A minibinder against an ArsR family transcriptional regulator

Near the front end of this target, in a loop, sits a tyrosine whose exposed aromatic ring offers a binder something broad and greasy to press against. The target is an ArsR family transcriptional regulator from Desulfovibrionaceae, and the sequence shown may be only one domain of it. ArsR family proteins typically bind DNA and regulate genes, often in response to metal ions.

Target sequence: MSKHYPEEVTESLRLHVLRSLVEVGGTTNDSILLTRAHKYAFESFGRDRFRAELRWMERNGLIEFKQIEDSDCYRVELLDYGNDVCHGREMLDGVQNPMLRR

The binder is an 88-residue helical minibinder, and it begins as follows.

Starting design: SIPEDILEVLEEVARKGKEYIEEVAEEEELEGEEGEREKQEMIEFFIRFALAQVTLYLFSQGLTEEESEEVVARIAPAVARMYRRRLR

Computed backbone of the complex, before any changes:
């Protein structure tokens, strides 16, 4: 898809990734996360773009994003800060607020 | 019927979606059959995005993934009808 959607879509994707990590117990691979993202509204994000978003999330301390040996597969682990952002205990520009605030 | 708090989520997404579709339609001068097809694709995207937003909201309220999927499945036809009418 070549259309430009609002930045809120990317911010929502990032929150969905954090939620997905919580749901699967904190660690999974990037292919599983991509499949879950496509289930909702994020089918326009291809693998390369999705990995770019995961790198953004790693740079911001939300996750660890690490290639599995010499494979084309990456382990993604939720970090404490990512868990806090996901549940609204912390806020980060670039991730949709989860609406848990008072 | 749709609970008030979920309806607030849906109304906000619909408002933003309509603004976005109108901006794109003007900028790209969408006309004719192809223009209508592109607008319809955007409407269908915003239906899915709205349901994704409801899921995130329900997670914030403490629902499990299974519970939120049940709610979303129940309201999805009404959301689709609302958006197809509103965003056109």
């Amino acid at each position: 898809m070549s259309k430009h959607y609002p930045e809120e879509v990317t911010e929502s994707l990032r929150l969905h990734v954090l939620r997905s990590l919580v749901e699967v117990g904190g660690t999974t691979n990037d292919s599983i996360l991509l499949t879950r993202a496509h289930k909702y509204a994020f089918e326009s994000f291809g693998r390369d773009r999705f990995r770019a978003e995961l790198r953004w999330m790693e740079r911001n301390g939300l996750i660890e994003f690490k290639q599995i040996e010499d494979s084309d597969c990456y382990r993604v682990e939720l970090l404490d800060y990512g868990n806090d952002v996901c549940h609204g205990r912390e806020m980060l520009d670039g991730v949709q607020n989860p609406m848990l605030r008072r | 019927s749709i609970p008030e708090d979920i309806l607030e989520v849906l109304e906000e997404v619909a408002r933003k979606g309509k603004e976005y579709i109108e901006e794109v339609a003007e900028e790209e001068e969408l006309e004719g059959e192809e223009g209508e097809r592109e607008k319809q694709e955007m409407i269908e995207f915003f239906i899915r995005f709205a349901l994704a937003q409801v899921t995130l909201y329900l997670f914030s309220q403490g629902l499990t993934e299974e519970e939120s999927e049940e709610v979303v499945a129940r309201i999805a036809p009404a959301v689709a009808r609302m958006y197809r009418r509103r965003l056109r």

Every structure and outcome described here is computed; no measured affinity supports any of them.

The tyrosine is the target's Tyr5. In the starting model, three aromatic residues of the binder gather on it: Tyr20 from helix 1, and Phe45 and Phe46 from helix 2. Helix 2 supplies most of the remaining contacts. Its Phe49 packs on the target's Val9, Ser12 and Phe42, its Leu56 on the target's Leu15, and its Phe59 on the target's Arg19 and Cys86. Charged pairs surround this greasy strip: the binder's Lys16 with the target's Glu8, Glu41 with Lys3, Arg48 with Glu43, Glu65 with Arg36, and Glu69 with Lys39. This starting design is the first reference. Each new design is compared with the current reference and replaces it only if predicted to bind more tightly.

The first design carries the mutations F45L, L56I and E65A. Together they are predicted to be strongly damaging, so the reference stays. In the reference, Phe45 packs on the target's Tyr5 and Val9, Leu56 packs on Leu15, and Glu65 forms a salt bridge with Arg36 and a hydrogen bond with Tyr40. The mutated complex has no reliable modelled position, so its new contacts cannot be read. Losing an aromatic ring and a charge at once may contribute, but the three mutations cannot be separated.

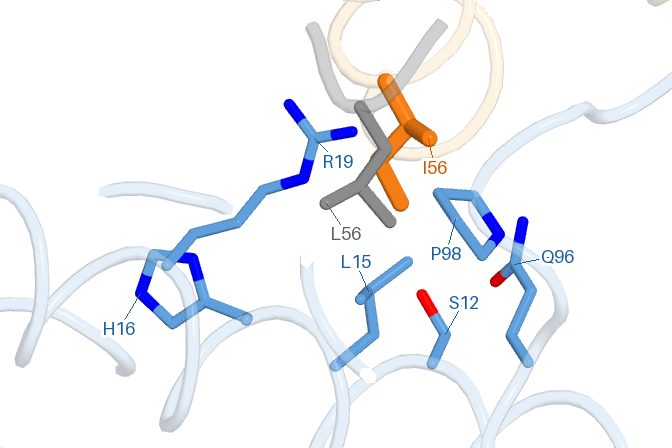
L56I on the binder, with the old side chain in gray, the new one in orange, and the target's residues, including Leu15, Arg19 and Pro98, in blue. Each close-up shows one of several predicted models, with close polar atoms joined by dashes; the discussion ignores those that don't recur across predictions.

The next design combines L56P, F59Y and E69R, and it is predicted to bind much more weakly than the unchanged reference. Before the change, Leu56 touches the target's Leu15, Phe59 packs on Arg19 and Cys86, and Glu69 pairs with Lys39. Again the model does not settle on a dependable arrangement. Proline tends to disrupt a helix, which is a plausible part of the problem, though the other two mutations may share the blame.

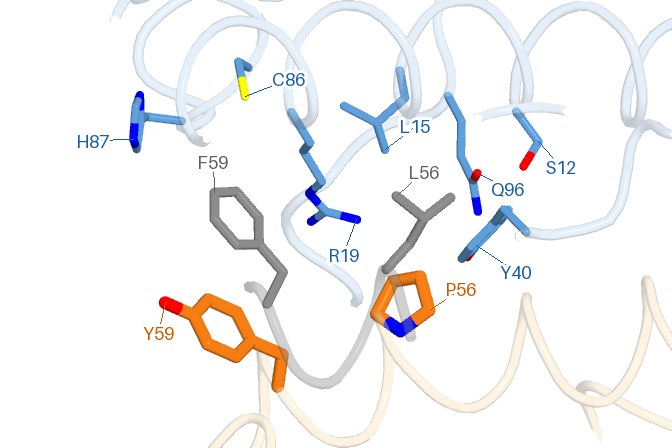
L56P and F59Y on the binder, near the target's Leu15, Arg19, Cys86 and His87.

F45A comes alone, and it is predicted to diminish binding severely; the reference is kept. Phe45 sits in helix 2, packed on the target's Tyr5 and Val9. With alanine there, the predicted complex is too uncertain to show what replaces those contacts. The likely reason is size: alanine is far too small to fill the space of a phenylalanine ring.

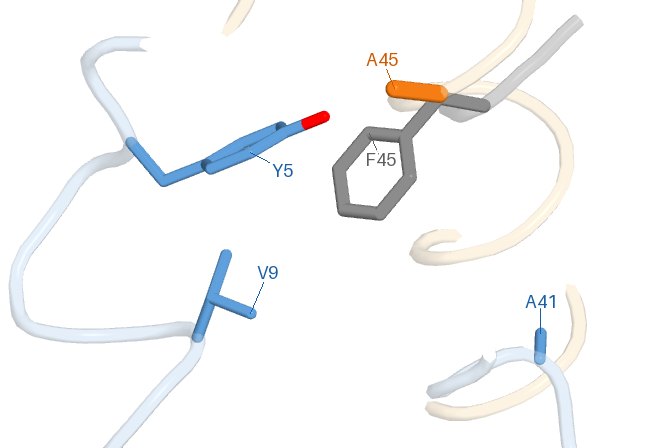
F45A on the binder, beside the target's Tyr5, Val9 and Ala41.

E65K, another single mutation, is also predicted to be strongly damaging, and the reference does not change. Glu65 in helix 3 forms a salt bridge with the target's Arg36 and a hydrogen bond with Tyr40, despite having the target's Glu23, a like charge, nearby. Lys65 loses both favorable contacts and instead lies close to Arg36. Two positive charges now face each other where opposite charges had paired, which probably explains much of the loss.

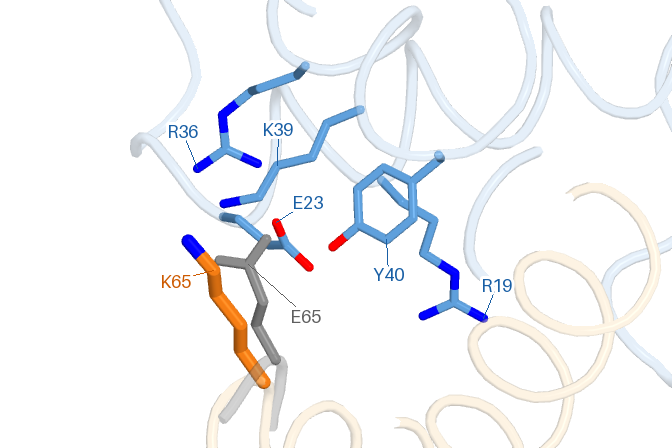
E65K on the binder, among the target's Glu23, Arg36, Lys39 and Tyr40.

L56A is predicted to bind more weakly, by a clear margin rather than a drastic one, and the reference stays in place. Leu56 packs on the target's Leu15, whereas Ala56 only grazes Leu15 and Gln96. The binder's Phe59 gains packing on the target's His87, but this does not rescue the design. The smaller side chain presumably leaves too little greasy surface against Leu15.

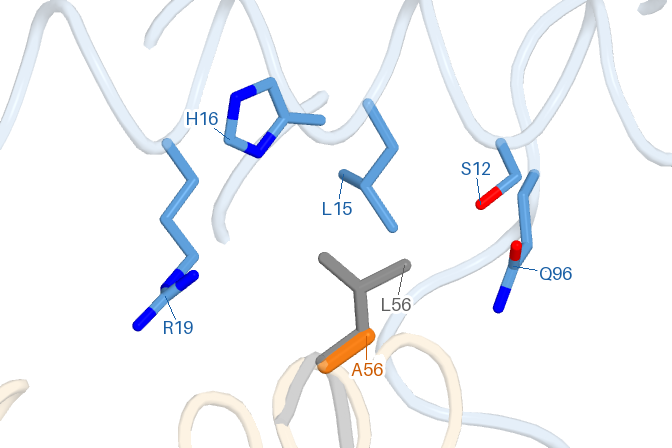
L56A on the binder, facing the target's Leu15, Arg19 and Gln96.

R48E, T55V and F59L are tested together and are predicted to diminish binding, so the design is set aside. Arg48 had packed on the target's Ala41 and paired with Glu43; Glu48 merely brushes Ala41. Val55 still packs on Tyr40, as Thr55 did. Leu59 has only slight contact with the target's Arg19 and Glu23, in place of Phe59's packing on Arg19 and Cys86. Reversing the charge at position 48 removes a salt bridge, a reasonable partial explanation, but the loss at position 59 is mixed in with it.

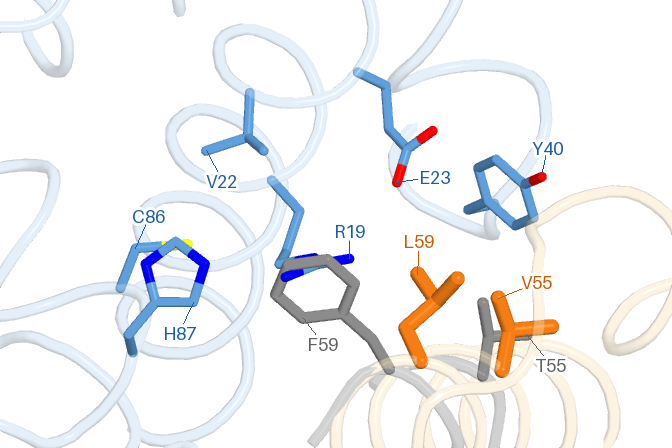
T55V and F59L on the binder, near the target's Arg19, Tyr40 and Cys86.

F59M, Q61A and E69P form the next design, which is predicted to be strongly damaging and leaves the reference as it was. Met59 keeps the packing on the target's Arg19 but loses Cys86. Position 61 has no steady target contact before or after. Pro69 cannot replace the salt bridge that Glu69 made with the target's Lys39, since proline carries no side-chain charge. A new salt bridge between the binder's Glu8 and the target's Arg102 does not make up the difference. Which mutation costs most remains unknown.

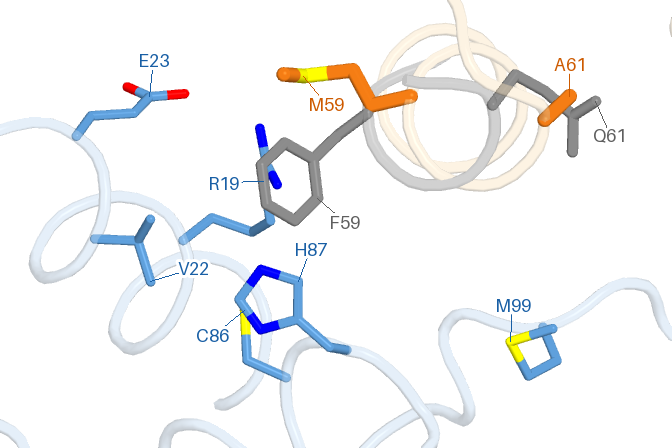
F59M and Q61A on the binder, with the target's Arg19, Cys86, His87 and Met99.

With L56G alone, binding is predicted to fall sharply, and the reference holds. Leu56's packing on the target's Leu15 disappears. The backbone of Gly56 forms a hydrogen bond to the target's Arg19, while the binder's Phe59 stops packing on that same arginine. Glycine has no side chain to cover Leu15, so one hydrogen bond appears to be poor compensation.

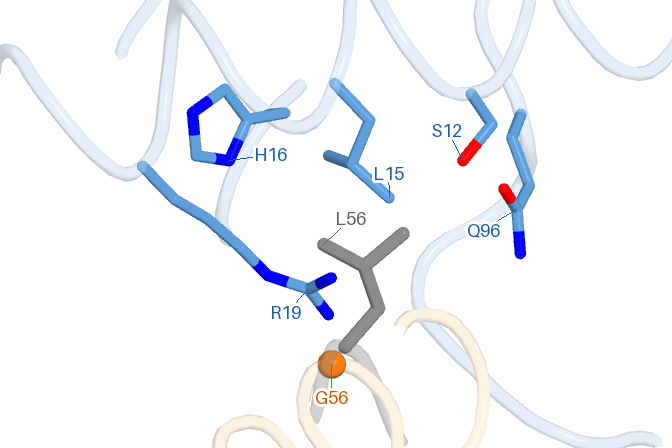
L56G on the binder, near the target's Ser12, Leu15 and Arg19.

L56V and Y57Q are made together and are predicted to boost binding, so this design becomes the new reference. Val56 packs on the target's Leu15, as leucine did, and also on Gln96 and Pro98. Tyr57 had no steady contact; Gln57 just skims the target's Arg101. Valine seems to retain enough greasy bulk for this spot, unlike alanine or glycine, but Y57Q may also contribute to the gain.

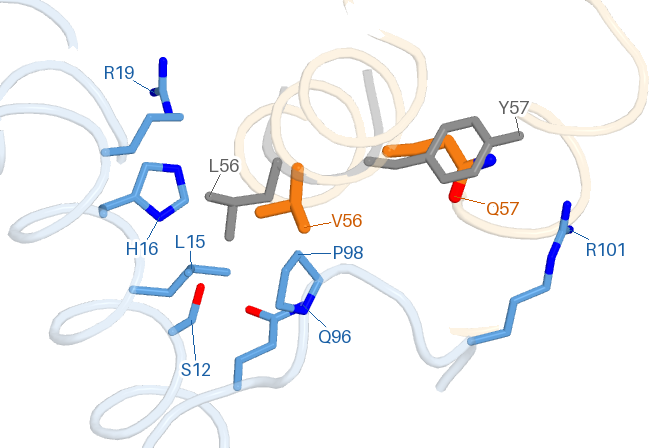
L56V and Y57Q on the binder, near the target's Leu15, Gln96, Pro98 and Arg101.

F59W, added to that reference, is predicted to be advantageous, and it is carried forward. In the updated reference, Phe59 packs on the target's Arg19 and His87. Trp59 keeps Arg19, gives up His87, and reaches His16 and Tyr40. The binder's Met42 also begins to pack on the target's Tyr5. Tryptophan's larger aromatic surface is a sensible explanation, and here no second mutation confuses the comparison.

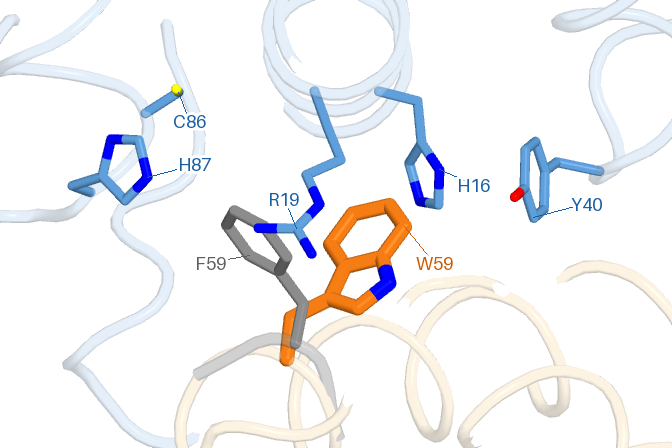
F59W on the binder, among the target's His16, Arg19, Tyr40 and His87.

A50G, T55D and S68R come next as a set. The set is predicted to bind more tightly, and all three mutations enter the reference. Position 50 makes no steady target contact with either residue. Thr55 only grazes the target's Tyr40, while Asp55 packs on it and forms a salt bridge with Arg19. Ser68 touches nothing steadily; Arg68 pairs with the target's Glu23, although it also lies near Arg19, a like charge. Trp59 now packs on Val22 and its side chain hydrogen-bonds to the backbone of Cys86, while its contact with His16 is lost. Phe45 gains Ala41, Phe49 loses Phe42, and Glu65 loses its hydrogen bond to Tyr40. The two new salt bridges probably help, but their shares, and that of A50G, are unresolved.

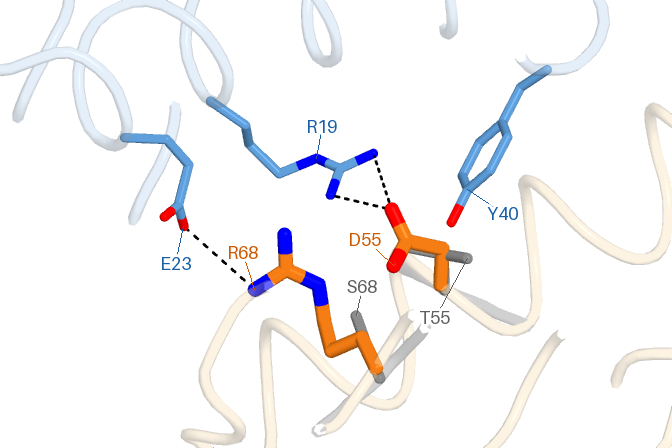
T55D and S68R on the binder, with the target's Arg19, Glu23 and Tyr40.

R48Q with F49N is predicted to be strongly damaging, and the reference remains. Arg48 packs on the target's Tyr40, Ala41 and Glu43 and pairs with Glu43, while Phe49 packs on Val9, Ser12 and Ala41. The model gives no trustworthy view of either replacement. Polar asparagine is a poor match for phenylalanine's greasy setting, but glutamine also gives up a charge, so the cause is shared or uncertain.

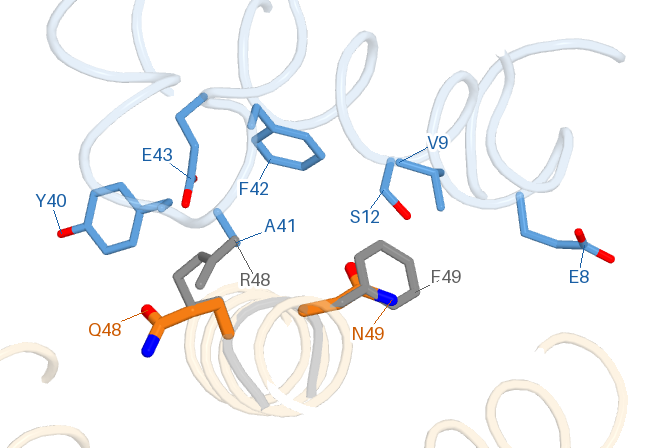
R48Q and F49N on the binder, near the target's Val9, Ser12, Ala41 and Glu43.

F49I, S60A and E69D together are predicted to weaken binding greatly, and the design is dropped. Phe49 has the same three neighbors as before, Ser60 lightly touches the target's Pro98 and Met99, and Glu69 pairs with Lys39. The new complex cannot be placed reliably. Isoleucine is greasy but lacks an aromatic ring, which may matter; the other mutations prevent a firm conclusion.

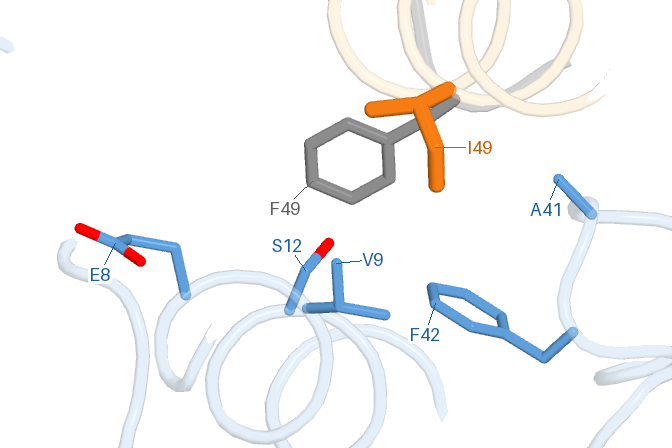
F49I on the binder, beside the target's Val9, Ser12, Ala41 and Phe42.

E12H and F49M are predicted to be a strongly damaging pair, so the reference is unchanged. His12 keeps Glu12's packing on the target's Arg102. Met49 packs on Phe42 but loses Val9, Ser12 and Ala41. Nearby, Phe45 and Arg48 lose Ala41, and Phe46 loses Tyr5. New hydrogen bonds to the target's Tyr40, from the backbone of Ala52 and from Asp55, do not offset this. Swapping a ring for a flexible chain may loosen the packing, though E12H is not excluded as a cause.

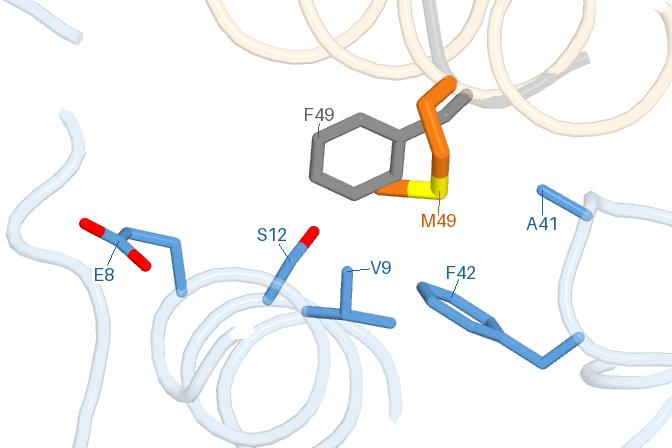
F49M on the binder, near the target's Val9, Ser12, Ala41 and Phe42.

W59F, alone, is predicted to diminish binding, and tryptophan stays in the reference. Phe59 packs on the target's Arg19, Cys86 and His87, but it loses Val22, Pro98 and the hydrogen bond to the backbone of Cys86. Met42 also lets go of Tyr5. Phenylalanine is smaller and has no side-chain group able to form that hydrogen bond, which fits the decline.

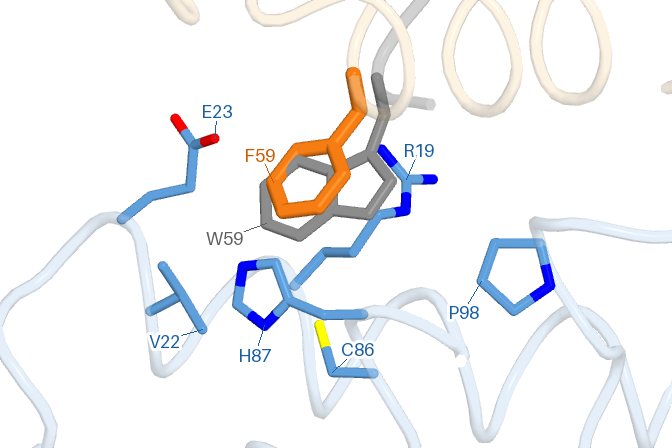
W59F on the binder, among the target's Arg19, Val22, Cys86 and Pro98.

W59F returns with V72I and R84H, and the combination is predicted to bind more weakly than the reference, which stands. Phe59 shows the same contacts as when it was changed alone, and Met42 again loses Tyr5. Val72's faint touch on the target's Tyr40 vanishes, and position 84 contacts nothing steadily in either version. Ser60 gains a hydrogen bond to the backbone of Pro98. The loss of tryptophan's size and hydrogen bond is a sufficient explanation, though small effects from the other two cannot be ruled out.

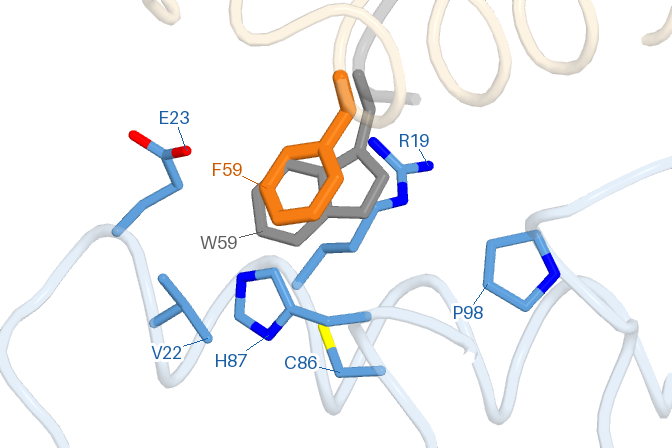
W59F on the binder, shown with the target's Val22, Cys86, His87 and Pro98.

The best design overall is therefore the one carrying A50G, T55D, L56V, Y57Q, F59W and S68R. It is predicted to bind much more tightly than the starting design.

Best design: SIPEDILEVLEEVARKGKEYIEEVAEEEELEGEEGEREKQEMIEFFIRFGLAQVDVQLWSQGLTEEEREEVVARIAPAVARMYRRRLR

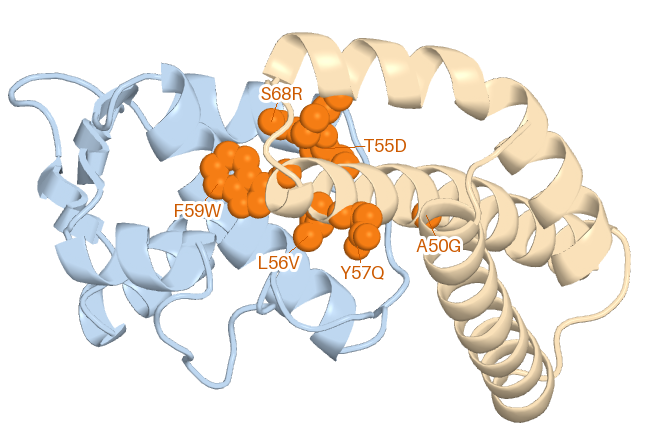
The whole complex, with the target in pale blue, the binder in pale orange, and the side chains that differ from the start as orange spheres.

What this target wants, according to the predictions, is a greasy, largely aromatic strip along helix 2, framed by well-matched charges. Position 45 favors phenylalanine against the target's Tyr5 and Val9; alanine alone is severely damaging. Position 49 also appears to need phenylalanine, since asparagine, isoleucine and methionine all appear in strongly damaging designs, though never alone. Position 56 favors a medium-sized greasy residue against Leu15. Valine appears in the best design, alanine and glycine are too small, and proline and isoleucine fared badly only in combinations. Position 59 favors tryptophan, with direct comparisons against phenylalanine supporting it in both directions.

Among the charges, Glu65 should stay acidic to face the target's Arg36; lysine there is strongly damaging. Arg48 opposite Glu43 and Glu69 opposite Lys39 look worth keeping, but their replacements were tested only alongside other mutations. Asp55 opposite Arg19 and Arg68 opposite Glu23 are promising on the same cautious terms. The predictions advise against shrinking the greasy contacts, placing like charges face to face, or putting proline into the binding helices, with the proline warning resting on combined mutations alone.